# An antibody Fv against a bacterial nucleotidyl transferase domain

How does a binder grip a surface where hydrophobic side chains lie among lysines, glutamates and exposed backbone? Covering nonpolar atoms is generally favorable, but every polar group that loses its water needs a replacement partner. This is the problem posed by our target, a bacterial polymerase nucleotidyl transferase domain-containing protein, at a site made of helices, strands and loops.

Target sequence: MQKKLSSSVKIFYPQYSKEEVLEKIREALPQLSENLPLVLVVLFGSYAKGNFTAFSDIDLLVVYEDPIREDAFKIVKKSIRLRGLEPHVYSLSEFKEMENTISKMIENGVIILDKTK

Starting Fv: VH: QVQLVQSGAEVKKPGSSVKVSCKASGYTFTDYDISWVRQAPGQGLEYLGIIRIETGYTNYNEKFKGRVTITADKSTSTAYMELSSLRSEDTAVYYCAREKSSEIEVEDPSNVWGQGTMVTVSS VL: DVVMTQSPLSLPVTLGQPASISCRSSQSNKWLQKFISRYWFQQRPGQSPRRLIYEASNRDSGVPDRFSGSGSGTDFTLKISRVEAEDVGVYYCMQTVLFDGTFGQGTKLEIK

Computed backbone of the complex, before any changes:
């Protein structure tokens, strides 16, 4: 998004607000669920914190039921059409093996979907 | 008239295996999960594991991983729990229970238990 | 791994009086604590267990409104506003985290 402050200066703004990102992800979840058995979806990183810039990635954790699917990342990218989306896609077993590392990354994340309850 | 009916009591020798069945009726079997819980005489409840009927996904209590296997047959609406390498401390009443699946929206989230199956392990 | 600690383990109560049972999870991971589901079960003498409370505070169908559940994080509580004779039995808390379930050791409720 571009806003002109003067005839010679351009400032680039993020294409989406945090709320728009959340809405677009939530809208995509029904179709994504039909193709990948989702367990947990968490928005994290700068978008979750609200300190994102025009060039920030949209960091998204996606956890799905075992077994490992070689096509899981591709399915997520196709289903959630957001410019700058950076999916972090794990089966539940992979997630549990890396939970200490991942929990630090997503500590202040926004939980969008939780099917573990 | 949701109902879970379990197979009858079993007497087993140490080192053998037991397979307990849990037949569901009165609801759509694939819309729910089935969990398994045991209770040794005079003791508390102990969680064994769960199966998500729709997908076949299972999760086991780590204490029993390697000895417990939970399966289901959608065509007969029946879940099974098999415990191998039996020991005397495995003597217990084994229960199946219907659990609301978080993946599938259902109108009736109620928890329903089977009547229990006594498994006695003795030499 | 996770331990669920109930208090008290024995609970003698006068008919018509309130009762309270507490449960604490040993889950120390603050992030995983967000995923704790909290349950209460009743087992009357000689019967299968019966779930009373699911997801911390929701009563199962047919559970009298004198039973209530509350709690967050690692601590949760079952309250009975007025104990009746039919409430005799053993009460178990349970948590689940990422499909891993753990019961507490049980609280035996008796009428004085």
């Amino acid at each position: 998004m571009q806003k002109k402050l003067s005839s010679s200066v351009k400032i680039f703004y993020p294409q989406y607000s945090k709320e728009e990102v959340l809405e677009k992800i939530r809208e995509a979840l029904p179709q994504l669920s039909e193709n990948l058995p989702l367990v947990l979806v968490v928005l994290f990183g700068s978008y979750a914190k609200g300190n994102f810039t025009a060039f920030s990635d949209i960091d998204l954790l996606v956890v799905y039921e075992d077994p490992i699917r070689e096509d899981a990342f591709k399915i997520v990218k196709k289903s959630i059409r957001l410019r700058g989306l950076e999916p972090h896609v794990y089966s539940l077993s992979e997630f549990k093996e890396m939970e200490n590392t991942i929990s630090k990354m997503i500590e202040n994340g926004v939980i969008i979907l939780d099917k573990t309850k | 008239q949701v109902q879970l009916v379990q197979s009858g009591a079993e007497v087993k020798k140490p080192g053998s295996s037991v397979k307990v069945s849990c037949k569901a009726s009165g609801y759509t079997f694939t819309d729910y999960d089935i969990s398994w819980v045991r209770q040794a005489p005079g003791q508390g409840l102990e969680y064994l594991g769960i199966i998500r009927i729709e997908t076949g996904y299972t999760n086991y209590n780590e204490k029993f991983k390697g000895r417990v296997t939970i399966t289901a047959d959608k065509s007969t609406s029946t879940a099974y729990m098999e415990l191998s390498s039996l020991r005397s401390e495995d003597t217990a009443v084994y229960y199946c229970a219907r659990e609301k699946s978080s993946e599938i929206e259902v109108e009736d989230p109620s928890n329903v238990w089977g009547q229990g199956t006594m498994v006695t392990v003795s030499s | 791994d996770v331990v669920m600690t109930q208090s008290p383990l024995s609970l003698p109560v006068t008919l018509g009086q309130p009762a309270s049972i507490s449960c604490r999870s040993s889950q120390s991971n603050k992030w995983l604590q967000k995923f704790i589901s909290r349950y209460w079960f009743q087992q009357r003498p000689g019967q299968s267990p019966r779930r009373l409370i699911y997801e911390a505070s929701n009563r199962d169908s047919g559970v009298p409104d004198r039973f209530s559940g509350s709690g967050s994080g690692t601590d949760f509580t079952l309250k009975i506003s007025r104990v009746e004779a039919e409430d005799v039995g053993v009460y178990y808390c349970m948590q689940t985290v990422l499909f891993d379930g753990t019961f507490g050791q049980g609280t035996k409720l008796e009428i004085k």

All structures and binding effects here are computed, and none has been tested by experiment. Binder residues carry H: or L: for the heavy or light chain, while target residues have no prefix. Numbering runs sequentially along each chain. Each trial mutates the running best, initially the starting Fv.

## Charge in CDR-H2, packing in the light chain

Trial 1 is H:Arg52→Tyr. According to the prediction, this variant binds far worse than the running best. The arginine, in CDR-H2, forms a salt bridge with Glu65, which neutral tyrosine cannot reproduce. That loss is a plausible cause, although the variant cannot be placed reliably on the target.

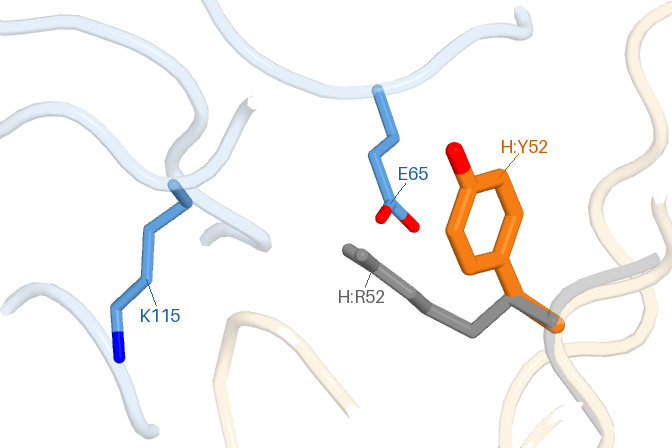
H:Arg52→Tyr overlaid on the earlier pose, with the old side chain gray, the new one orange, and target residues Glu65 and Lys115 blue. Dashes in these pictures mark polar contacts in a single prediction; the text goes by what most predictions agree on, which may be fewer bonds.

Trial 2 moves to CDR-L1. Following L:Phe35→Ser, the target is expected to be bound less well. The phenylalanine rests against Leu40, Ile111 and Asp114. The variant's binding geometry is uncertain, but a small polar serine presumably leaves this largely nonpolar patch uncovered.

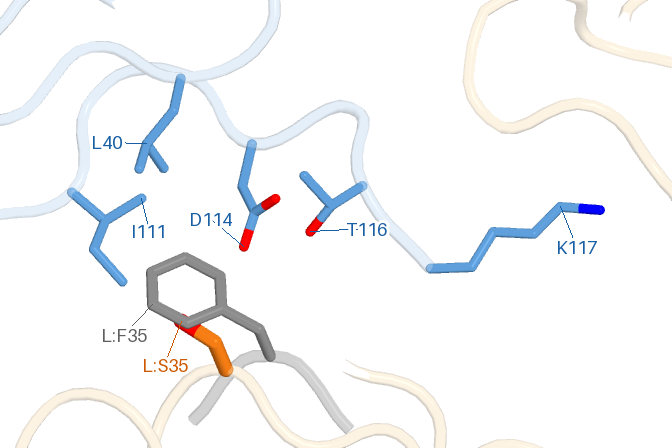
L:Phe35→Ser, shown with Leu40, Ile111 and Asp114.

In trial 3, the predicted effect of L:Leu98→Ser is to weaken binding greatly. This CDR-L3 leucine lies against Phe95, Lys96 and Thr116, and its backbone hydrogen-bonds to Lys96. Serine has the same backbone, so lost side-chain packing is the likelier explanation, though there is no dependable model of its contacts.

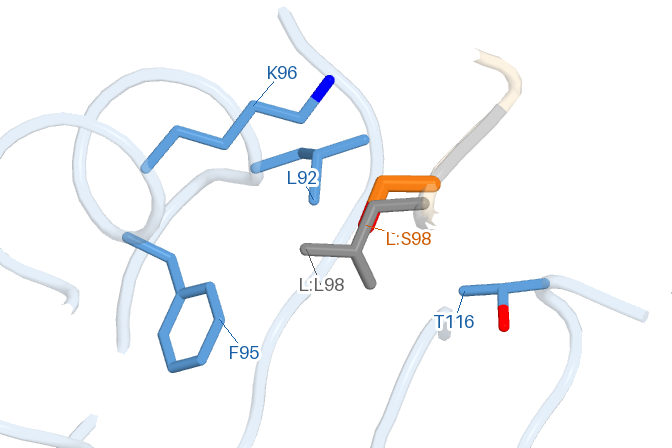
L:Leu98→Ser overlaid on the earlier pose, with Leu92, Phe95, Lys96 and Thr116.

Trial 4 combines L:Lys34→Gln with L:Phe99→Thr, and the variant is predicted to bind far worse. The lysine hydrogen-bonds to the backbone of Glu107, while the phenylalanine contacts Leu92 and Thr116. A charge and an aromatic ring disappear together and the new arrangement is unresolved, so neither mutation can be singled out. The starting Fv remains the running best.

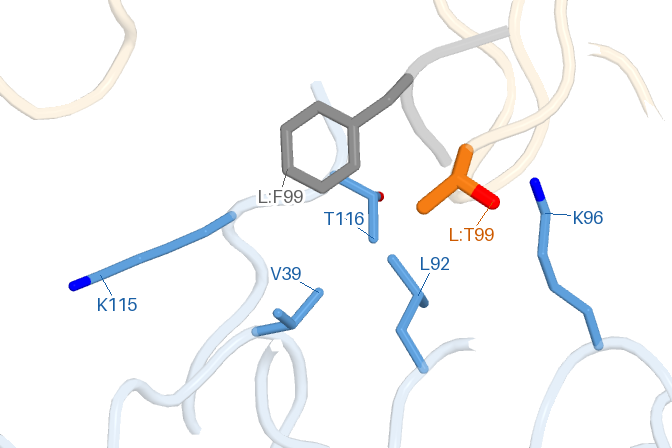
L:Phe99→Thr, shown with Val39, Leu92 and Thr116.

## CDR-L1 and the surface around Ser103

Trial 5 makes L:Trp31→Asn, after which the target is expected to be bound better. Tryptophan spans Leu40, Phe95, Ser103, Ile106 and Glu107. Asparagine keeps contact with Ser103 and Glu107 and adds a hydrogen bond to the Ser103 backbone.

The heavy chain's contacts change too. H:Glu103 trades an unfavorable approach to Glu65 for a salt bridge with Lys115, H:Arg52 bonds to the Lys115 backbone, and H:Tyr57 meets Leu92. The smaller residue may let the whole Fv settle differently, outweighing the lost packing. This variant becomes the running best.

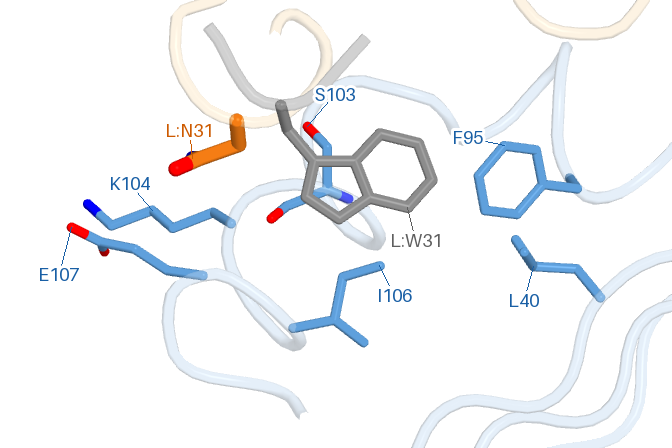
L:Trp31→Asn, shown with Leu40, Phe95, Ser103, Ile106 and Glu107.

In trial 6, what L:Asn29→Ser does to computed binding is weaken it. The asparagine hydrogen-bonds to Asn100 and Ser103, whereas serine only grazes Ser103, probably because it is shorter. Elsewhere, H:Thr55 loses its bond to Glu65, and H:Glu103 again approaches that like charge. Asparagine stays.

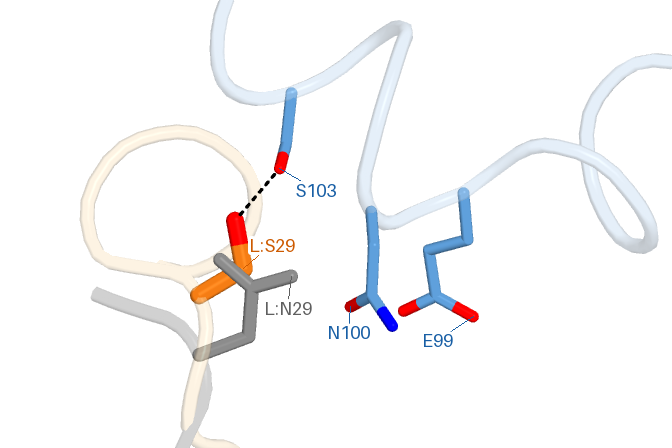
L:Asn29→Ser, shown with Glu99, Asn100 and Ser103.

## Around Glu65 and the target's C-terminal tail

Trial 7 pairs H:Ser102→Asn with L:Lys34→Tyr. According to the prediction, the variant binds worse. In CDR-H3, serine hydrogen-bonds to the backbones of Lys115 and Lys117, and asparagine keeps only the latter bond. Tyrosine gives up the lysine's bonds to the Ile106 and Glu107 backbones, although its own backbone bonds to Lys117. Either loss could matter, and both mutations are dropped.

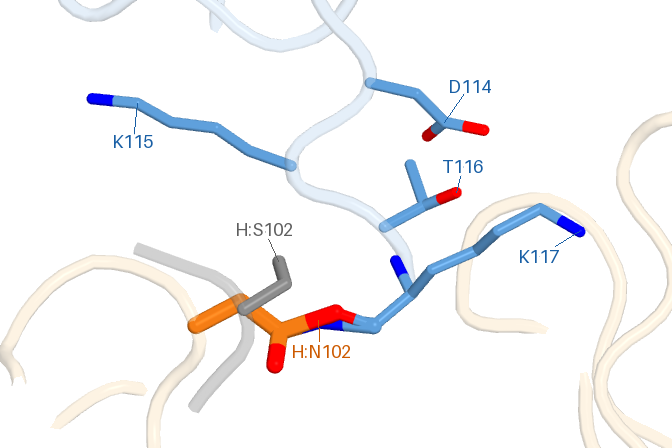
H:Ser102→Asn, shown with Asp114, Lys115, Thr116 and Lys117.

Following H:Arg52→Trp in trial 8, the target is expected to be bound far less well. In the running best, arginine donates a hydrogen bond to the Lys115 backbone. The variant yields no trustworthy placement, but a rigid, neutral ring seems a poor substitute for a long, flexible cation. Arginine is retained.

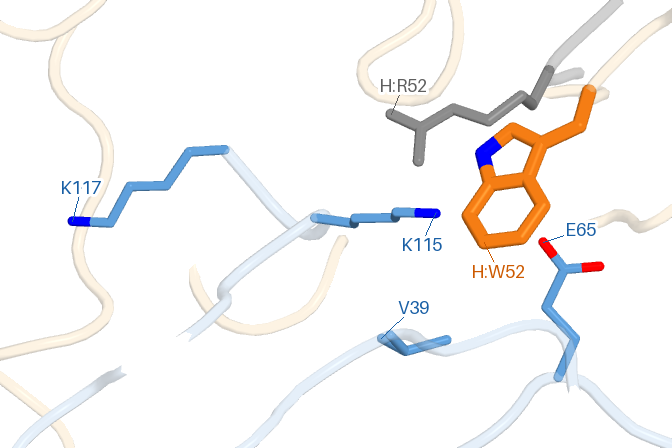
H:Arg52→Trp, shown with Val39, Glu65, Lys115 and Lys117.

In trial 9, the predicted effect of H:Ser101→Val is to strengthen binding greatly. Neither residue touches the target consistently, so direct contacts do not explain this. Its CDR-H3 neighbors do change: H:Ile104 now meets Lys115, and H:Glu103 exchanges its Lys115 salt bridge for packing against Asp114 and a bond to that residue's backbone. Beta-branched valine may favor a loop shape that suits the tail. This is the new running best.

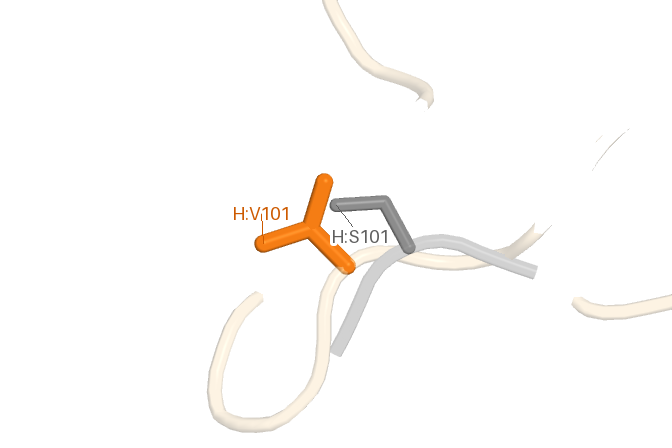
H:Ser101→Val, with no target residue near enough to be drawn.

Trial 10 is H:Glu103→Asp, and the variant is predicted to bind about as well as the running best. The shorter acid loses contact with Leu113 and Lys115 but keeps the bond to the Asp114 backbone. New contacts, from H:Val101 to Lys115 and between the backbones of L:Phe99 and Thr116, may compensate. Glutamate is kept.

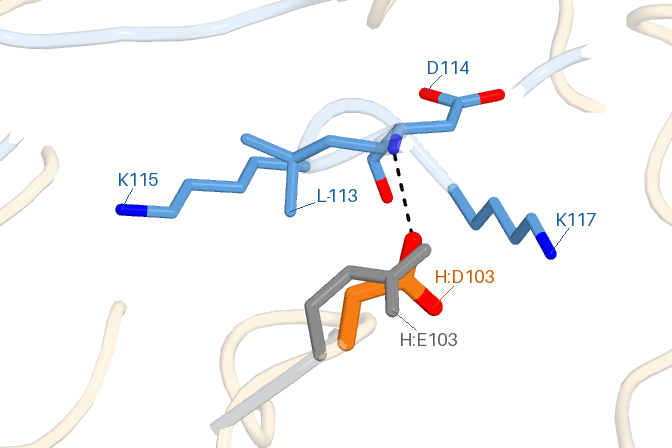
H:Glu103→Asp, shown with Leu113, Asp114 and Lys115.

Trial 11 makes H:Arg52→Asn and H:Glu107→Thr, after which much weaker binding is expected. Arginine here both pairs with Glu65 and bonds to the Lys115 backbone, while asparagine manages only a hydrogen bond to Glu65. Neither H:Glu107 nor its replacement has a lasting target contact. Earlier trials point toward the lost arginine, but this pair does not isolate it. Neither mutation is carried forward.

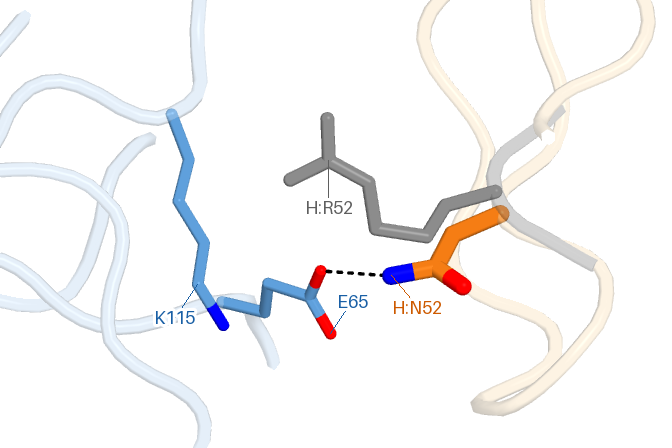
H:Arg52→Asn, shown with Glu65 and Lys115.

## CDR-L3 between helix and tail

In trial 12, what H:Ile104→Val and L:Val97→His together do to modeled binding is strengthen it. Where L:Val97 has no stable contact, histidine hydrogen-bonds to Glu99, and neighboring L:Leu98 gains packing against Lys96 and Thr116. Meanwhile, H:Val104 only brushes Lys115, which the isoleucine rests against. A polar partner for Glu99 is an attractive explanation, but the credit belongs to the pair. Both mutations join the running best.

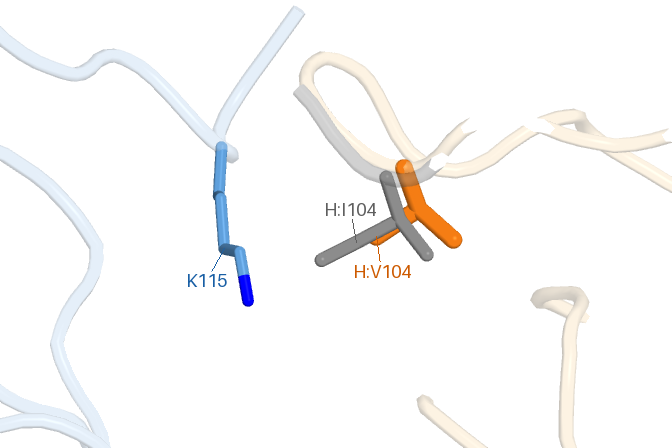
H:Ile104→Val, shown with Lys115.

Trial 13 combines L:Tyr39→Leu with L:Leu98→Tyr. According to the prediction, the variant binds worse. The first mutation removes a faint contact with Lys117. L:Tyr98 reaches Leu92 and Glu99 but loses Thr116, suggesting a poorer bridge between helix and tail. Either mutation may contribute, and neither is kept.

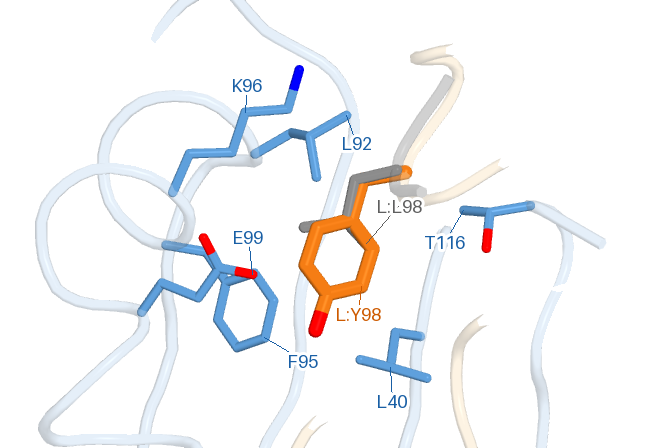
L:Leu98→Tyr, shown with Leu92, Phe95, Lys96, Glu99 and Thr116.

Following L:Leu98→Trp in trial 14, the target is expected to be bound less well. Tryptophan preserves the leucine's contacts, reaches Leu40 and hydrogen-bonds to Glu99, so the contacts alone do not account for the decline. Accommodating the large ring may impose strain. Leucine stays.

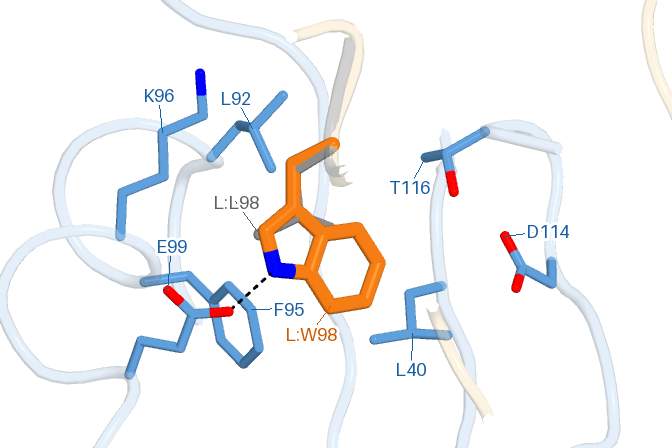
L:Leu98→Trp, shown with Leu40, Phe95, Lys96, Glu99 and Thr116.

## The interface as a whole

The best design overall comes from trial 12 and is predicted to bind far better than the start, with a confidently modeled interface. It carries L:Trp31→Asn, H:Ser101→Val, H:Ile104→Val and L:Val97→His.

Final Fv: VH: QVQLVQSGAEVKKPGSSVKVSCKASGYTFTDYDISWVRQAPGQGLEYLGIIRIETGYTNYNEKFKGRVTITADKSTSTAYMELSSLRSEDTAVYYCAREKVSEVEVEDPSNVWGQGTMVTVSS VL: DVVMTQSPLSLPVTLGQPASISCRSSQSNKNLQKFISRYWFQQRPGQSPRRLIYEASNRDSGVPDRFSGSGSGTDFTLKISRVEAEDVGVYYCMQTHLFDGTFGQGTKLEIK

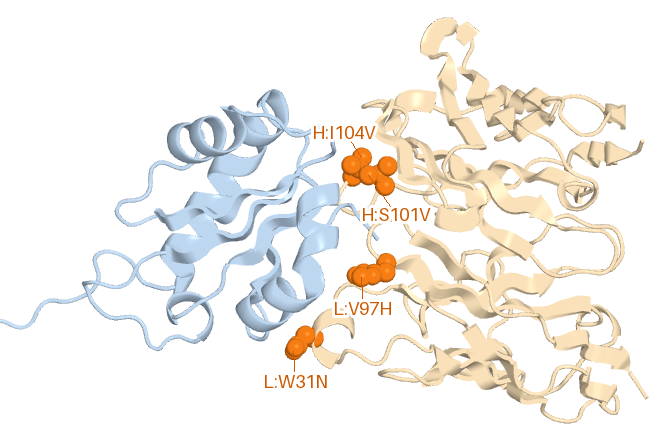
The final complex, with the target pale blue, the binder pale orange, and side chains that differ from the start as orange spheres.

The predictions favor light-chain packing supported by well-placed polar groups. L:Phe35 supplies an aromatic ring against Leu40, and L:Leu98 a medium-sized aliphatic side chain between Phe95 and Thr116, with L:Phe99 alongside. H:Arg52 offers a long, positive side chain to Glu65 and the tail backbone, while L:Asn29 offers an amide to Asn100. L:Asp100 pairs with Lys96, though no trial tests it.

They also favor asparagine over tryptophan at L:31 and valine over serine at H:101, and they accept either acid at H:103. Support for H:Ser102, H:Val104, L:Lys34, L:His97 and L:Phe99 comes only from paired mutations. The changes to avoid, by these predictions, are neutral replacements for H:Arg52, serine at L:29, L:35 or L:98, and a bulky aromatic at L:98, even one that touches more of the target.